# Fitting a minibinder to YdfG

A tryptophan stands out among the helices and loops of this site on YdfG, an NADP-dependent 3-hydroxy acid dehydrogenase. The binder is a helical protein of 92 residues. Every structure and binding effect here is computed, and none is measured.

Target sequence: MSVQSKVLITGASSGIGSVYADRFAQRGYHLILVARDTNRLDKISKDLQEKYGVQVEFIQADLSNEQDIRKIEDVLKNDADIEILVNNAGIALNGNFLTQDRNEIEKLLTLNMTAVVRLSHAMSQSLIRKGKGAIINLGSVLGLAPEFGSTIYGASKSFIQFFSQGLHLELKDHGVHVQAVLPSATKTEIWERSGIDLSQVPPLMDVNDLVDAALIGFDRKETITIPVLKDENQWNNFEKSRMTLLPNFSSAEVAQRYKN

Starting binder: MSEEEMALLRMKQEILMAMEELAEALDEEDEDSVLPQLESVMDLLGELLAEQGDEELMEELRELEENMDEMDYEDIFAKLAKVILKFFRKKR

Co-folded model of the target and the binder:
Amino acid sequence: MSVQSKVLITGASSGIGSVYADRFAQRGYHLILVARDTNRLDKISKDLQEKYGVQVEFIQADLSNEQDIRKIEDVLKNDADIEILVNNAGIALNGNFLTQDRNEIEKLLTLNMTAVVRLSHAMSQSLIRKGKGAIINLGSVLGLAPEFGSTIYGASKSFIQFFSQGLHLELKDHGVHVQAVLPSATKTEIWERSGIDLSQVPPLMDVNDLVDAALIGFDRKETITIPVLKDENQWNNFEKSRMTLLPNFSSAEVAQRYKN
Amino acid sequence: MSEEEMALLRMKQEILMAMEELAEALDEEDEDSVLPQLESVMDLLGELLAEQGDEELMEELRELEENMDEMDYEDIFAKLAKVILKFFRKKR
């Protein structure tokens, strides 16, 4: 008898999320797809069921909404067959921090941070009991680059990166893998419909290439996967430098440069 | 990386993020989000082209702005994408 595990994917109706759905279905996982738009979810679900022969469920949810977050939490707590959570839903805001609307900022914080934390918390309780499974969190290279001006979005994605690294350390001895994927700018379906020669759109990564690279990192048990980073030693050296700060954090003495 | 190179990279990244948000609004058929995102892209691209002194592409953007009331949103997206691609080629 073959019992196949499930993957729950948020933001699954387009873009990165829909490619994750395709790739996990190809691996034989059953799917639970979460997004706001039920028409696209229904179509994707039928296509994946026909193409790969897996079961695909979908749930309409707006993860900026408290009740909808609770609904998905309950699914994660009560369905023991879910072994992988992909936290992909998120939004960005245009413009400078001072010009952004307060209510849109709150929506971004809820969707990019609060929902991710709450769903990961619910999932971790189930995964610890099983002693296996994974959580995949979509960050962004902008979480490493405040120089690029996306302050609140970048801050939320930096939060996700730190959160994922910390959660990895808490869960690794329970057999649970945690990965943060840090995408760069990505081209999706509407770029193709524009009639533009895509070979000439220089900074955009194909969404399929992005997810395929992320899944290579996933299979290698990477905690941080940065698909555009040409040399993994750049990341390793960054982390090595950060670690040199840690011994100072247990000192009670003011550094000499701050003494008169 | 020079301050000029960093500034250009920042502007390119802002435009690409705005285009990604517009693309998402169009793909999700979220009509309330489309117009604000479109205006954001137009403003950012106009500012960039003016700073770079690209009068040819600025004229293309003005022509798009004058005609866009008669266009589908996806056609507007395609025109914006073409202007952006021409600019990125000039500033490699």

That tryptophan is the target's W191. Each step makes replacements in the parent, the best binder so far, and is judged against it.

## The middle of helix 1

Problem: Binder M17 rests on target A92, S150 and Y153, and binder A78, in helix 4, on target S194. What is the expected effect of M17Y with A78I?

Solution: Essentially none, so the parent stays. Y17 reaches target L142, S184 and A185, hydrogen-bonding to the A185 backbone, while I78 keeps S194. The ring seems to trade one set of contacts for another.

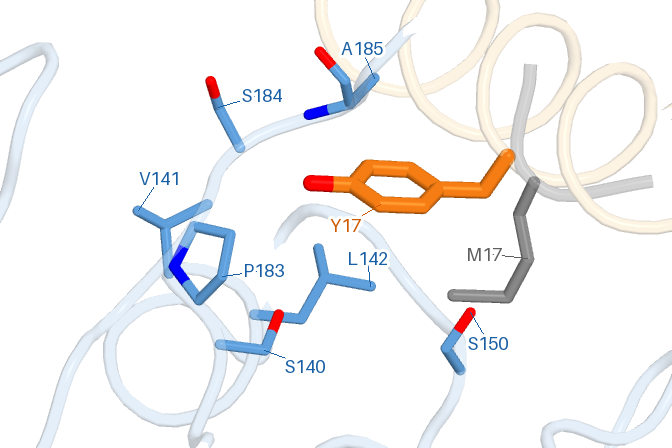
M17Y beside target L142, S184 and A185, with the old side chain gray, the new one orange and target residues blue. Each close-up shows one of several predicted models, with close polar atoms joined by dashes; the description keeps to bonds found in a majority of the models.

Problem: Binder E14 grazes target N96 and F148, and binder A18 grazes target N94. Would E14G with A18S make a stronger or weaker binder?

Solution: Far weaker, by prediction, with no reliable placement on the target. Such light contacts explain little, but glycine and serine may both destabilize the helix.

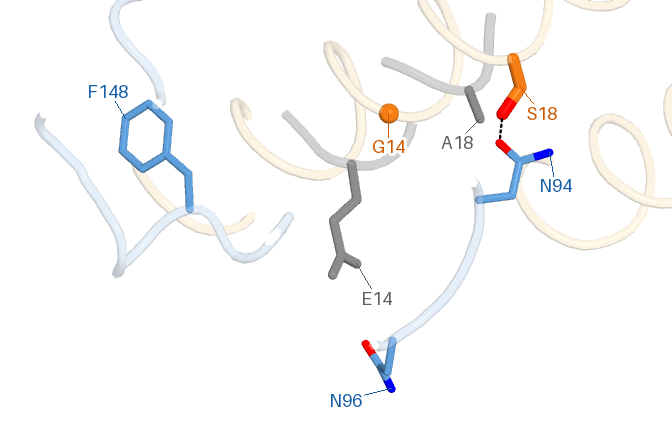
A18S and E14G near target N94, N96 and F148.

Problem: Binder L16 lies against target A185, P203 and L204, and M17 against target A92, S150 and Y153. How do L16I and M17K alter recognition?

Solution: Predicted recognition is about unchanged, and the parent stays. I16 keeps only L204, while K17 meets target L142 and Y153. Lysine's long hydrocarbon stem may stand in for methionine.

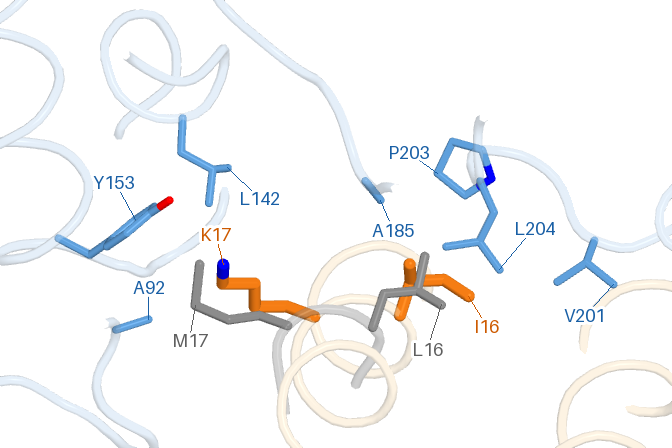
M17K and L16I with target L142, Y153 and L204.

## Along helix 1 and across to helix 4

Problem: Binder R10 leans on target F148, and binder L26 on target I190. If the budget covers only improvements, does R10N with L26I qualify?

Solution: It doesn't; predicted binding falls sharply, and no dependable complex emerges. Asparagine may be too short to cover the ring, or isoleucine's branching may fit poorly.

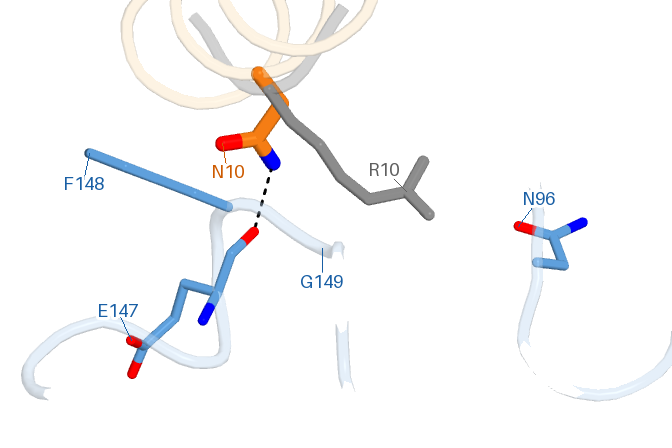
R10N near target E147, F148 and G149.

Problem: Binder A81 sits against target W191 and I196, and R10 against target F148. Does the R10I, A81E variant bind more tightly than the parent?

Solution: No, far less tightly in the model, which cannot place it with confidence. A charge against hydrophobic residues is a plausible cause, as is losing R10 again.

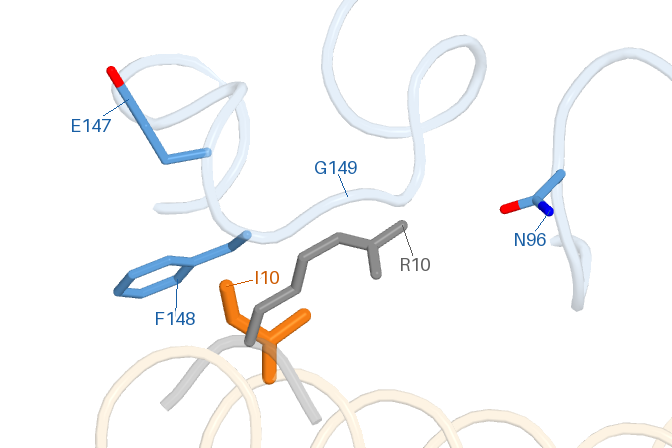
R10I near target E147, F148 and G149.

Problem: Binder M17 touches target A92, S150 and Y153. What is the expected effect of M17F alone?

Solution: Little or none, so the parent stays. Like tyrosine, F17 reaches target L142, S184 and A185, though without the hydrogen bond. This position appears to accept several large side chains.

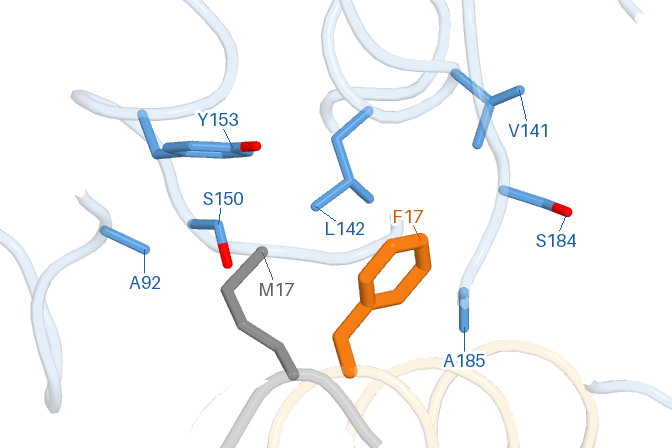
M17F with target L142, Y153, S184 and A185.

Problem: Binder E21 touches target A92 and hydrogen-bonds to its backbone, while A78 meets target S194. Would E21D with A78V be stronger or weaker?

Solution: Weaker, as predicted, and its position on the target is uncertain. Aspartate may fall short of A92. Valine is the less obvious suspect, since the variant with I78 holds level.

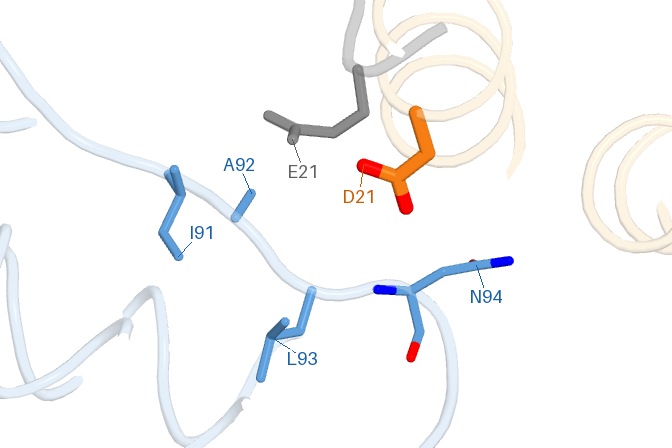
E21D near target A92, L93 and N94.

## Helix 4 and the region around W191

Problem: Binder Q13 contacts target F148, and A81 contacts target W191 and I196. How do Q13N and A81L alter recognition?

Solution: Predicted recognition improves, and this becomes the parent. N13 touches target L142 and F148 and hydrogen-bonds to S150 and the F148 backbone. L81 keeps alanine's partners, probably filling the hydrophobic space more fully. Either replacement could supply the gain.

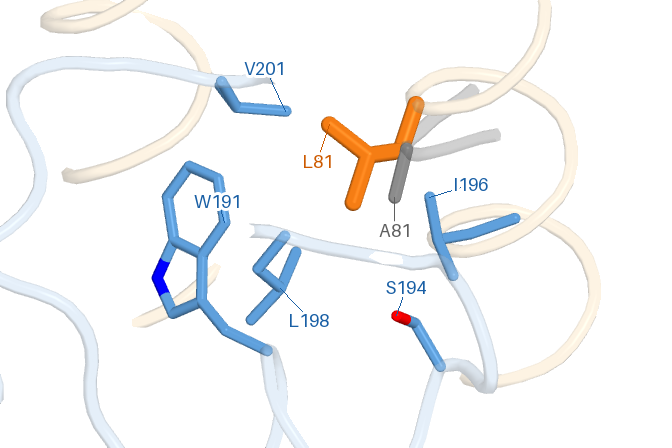
A81L beside target W191 and I196.

Problem: Binder D30, in a loop, forms a salt bridge with target R36, and binder F77 covers target I190 and W191. Does D30I with F77L earn a place in the budget?

Solution: It doesn't; predicted binding goes down. I30 has no lasting partner, and L77 keeps only I190. Losing the charge pair, the aromatic contact with W191, or both could account for it.

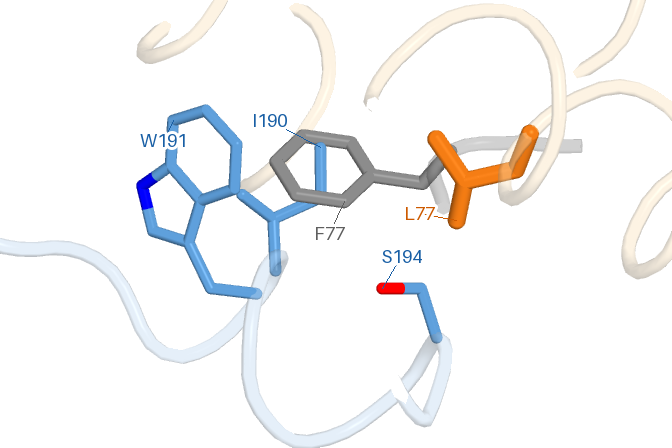
F77L beside target I190 and W191.

Problem: Binder E20 touches target A185 and hydrogen-bonds to the T186 backbone, while L81 lies on target W191 and I196. Does E20F with L81Q bind more tightly?

Solution: No, much less tightly by prediction, with no trustworthy bound structure. Phenylalanine cannot make that hydrogen bond, and glutamine brings a polar group to a greasy patch, so both are suspect.

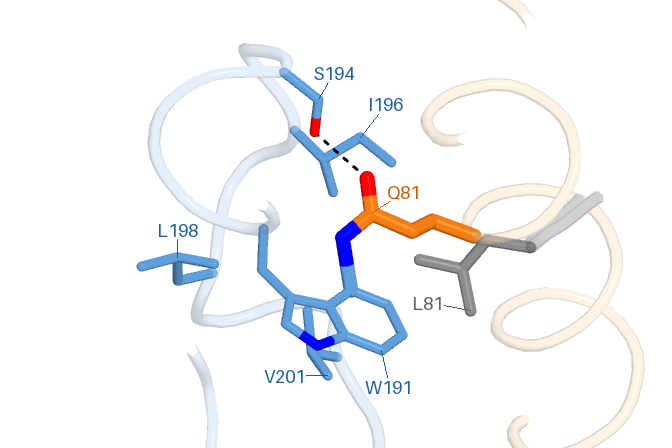
L81Q near target W191 and I196.

Problem: Binder D27 touches target I190, hydrogen-bonds to T188 and makes a backbone hydrogen bond with target R40. F77 covers target I190 and W191. What is the expected effect of D27M with F77K?

Solution: Binding is expected to diminish greatly. The binder shifts, with M27 against target I190 and R193, K77 only skimming S194 through I196, and E20 losing its bond to T186. Swapping a ring for a charge, while removing a hydrogen-bonding group, probably unseats this region.

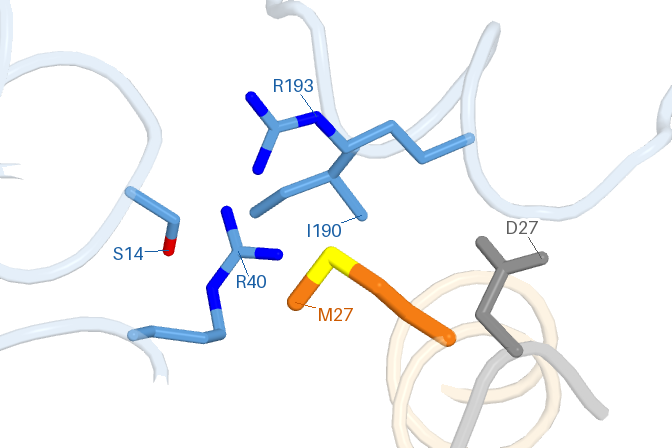
D27M near target R40, I190 and R193, with the parent overlaid on the variant's pose.

Problem: In the current parent, binder L85 rests on target Q200. Would L85V be stronger or weaker?

Solution: Stronger, in the prediction, and it becomes the parent. V85 still touches Q200, while binder R10 and E21 lose hydrogen bonds to the target backbone. The gain belongs to this single replacement, but the contacts do not explain it.

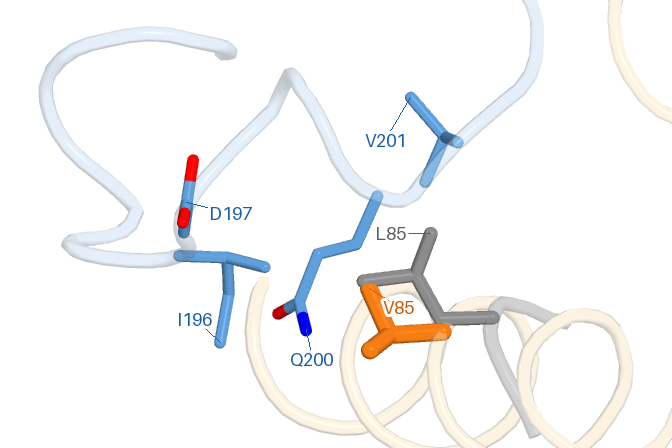
L85V with target I196, Q200 and V201.

## Helix 1 and its neighbors

Problem: Binder N13 touches target L142 and hydrogen-bonds to S150 and the F148 backbone. Binder E28 hydrogen-bonds to target S13 and S14. How do N13S and E28S alter recognition?

Solution: Predicted recognition is roughly unchanged, and the parent stays. The new serine at 13 keeps only a contact with target F148, and the one at 28 scarcely reaches the target. Those hydrogen bonds may add little, perhaps because water competes for them.

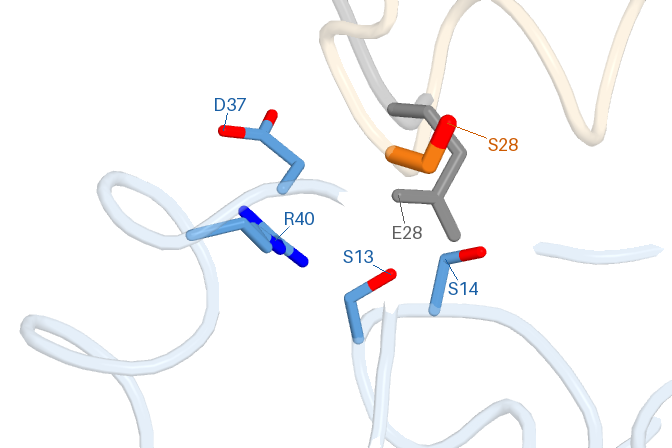
E28S near target S13, S14, D37 and R40.

Problem: Binder K12 lies against target P202, and D30 pairs with target R36. Does K12M with D30E qualify for the budget?

Solution: It doesn't; modelled binding drops. M12 makes no stable contact, and E30 only brushes R36 despite keeping the charge. The salt bridge may depend on aspartate's length, though the change at 12 could also matter.

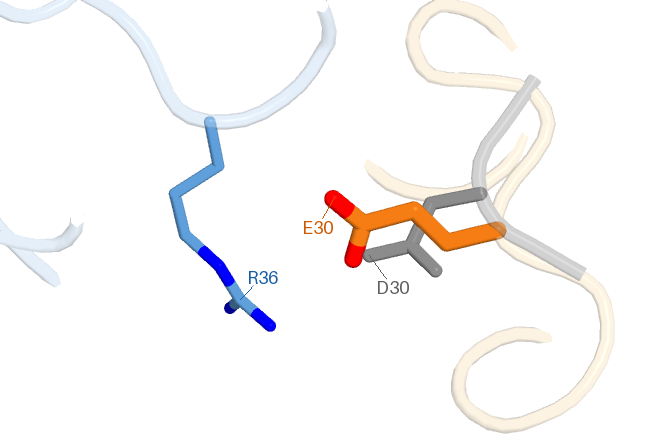
D30E near target R36.

Problem: Binder L16 now touches target P202 and L204, and binder S40, in helix 2, hydrogen-bonds to target N94. Does L16M with S40H bind more tightly?

Solution: Yes, more tightly by prediction, making it the parent. M16 adds target W191 and V201 to leucine's partners, while H40 keeps the bond to N94. Methionine's flexible reach is an attractive explanation, but neither replacement is tested alone.

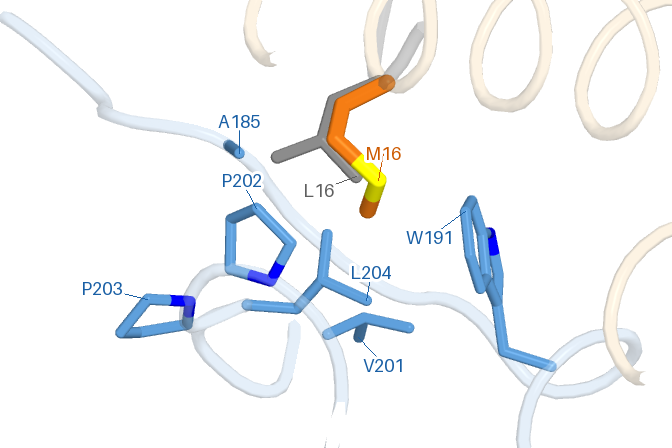
L16M among target W191, V201, P202 and L204.

Problem: Binder E14 has no persistent partner in this parent, and binder A23 sits on target W191. What is the expected effect of E14Q with A23G?

Solution: Binding is expected to diminish. Q14 skims target G95 and N96, while G23 loses W191 and hardly reaches I190. Glycine removes a methyl group and may loosen the helix, although E14 could matter too.

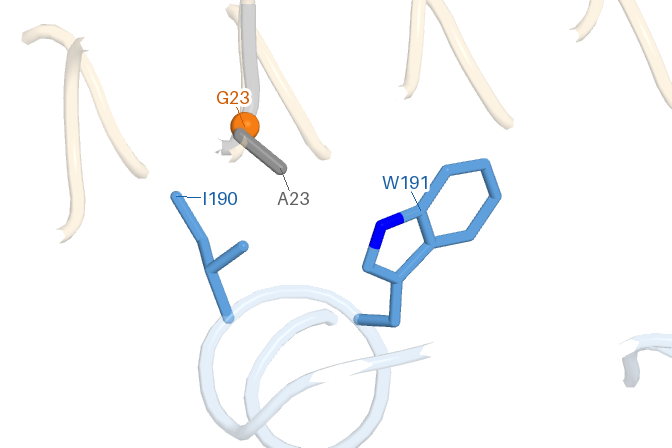
A23G beside target I190 and W191.

## The whole interface

The best design carries Q13N, A81L, L85V, L16M and S40H. It is predicted to bind far better than the start, with a confidently modelled interface.

Final binder: MSEEEMALLRMKNEIMMAMEELAEALDEEDEDSVLPQLEHVMDLLGELLAEQGDEELMEELRELEENMDEMDYEDIFAKLLKVIVKFFRKKR

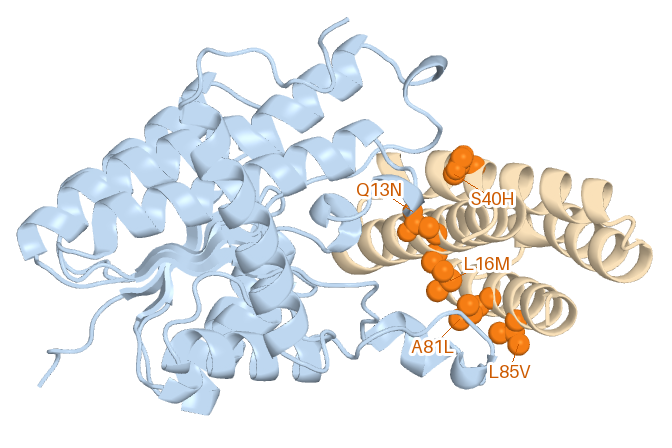
The final complex, with the target pale blue, the binder pale orange and side chains that differ from the start as orange spheres.

The predictions favor hydrophobic cover for target I190, W191 and I196, supplied by binder M16, M19, A23, L26, F77 and L81. They also favor valine over leucine at 85, beside target Q200. At the F148 end of the site, binder L9, R10 and N13 meet the ring, and nearby position 17 accepts several large side chains.

Among the polar contacts, the predictions favor keeping binder E20 at target T186, E21 at A92, D27 at T188 and D30 near R36, with H40 at target N94. The hydrogen bonds from binder positions 13 and 28 look more dispensable.

They disfavor polar or charged residues at 77 and 81, glycine in helix 1, and shorter replacements for R10. Most of these lessons come from paired replacements, so each is a likely preference rather than an isolated effect.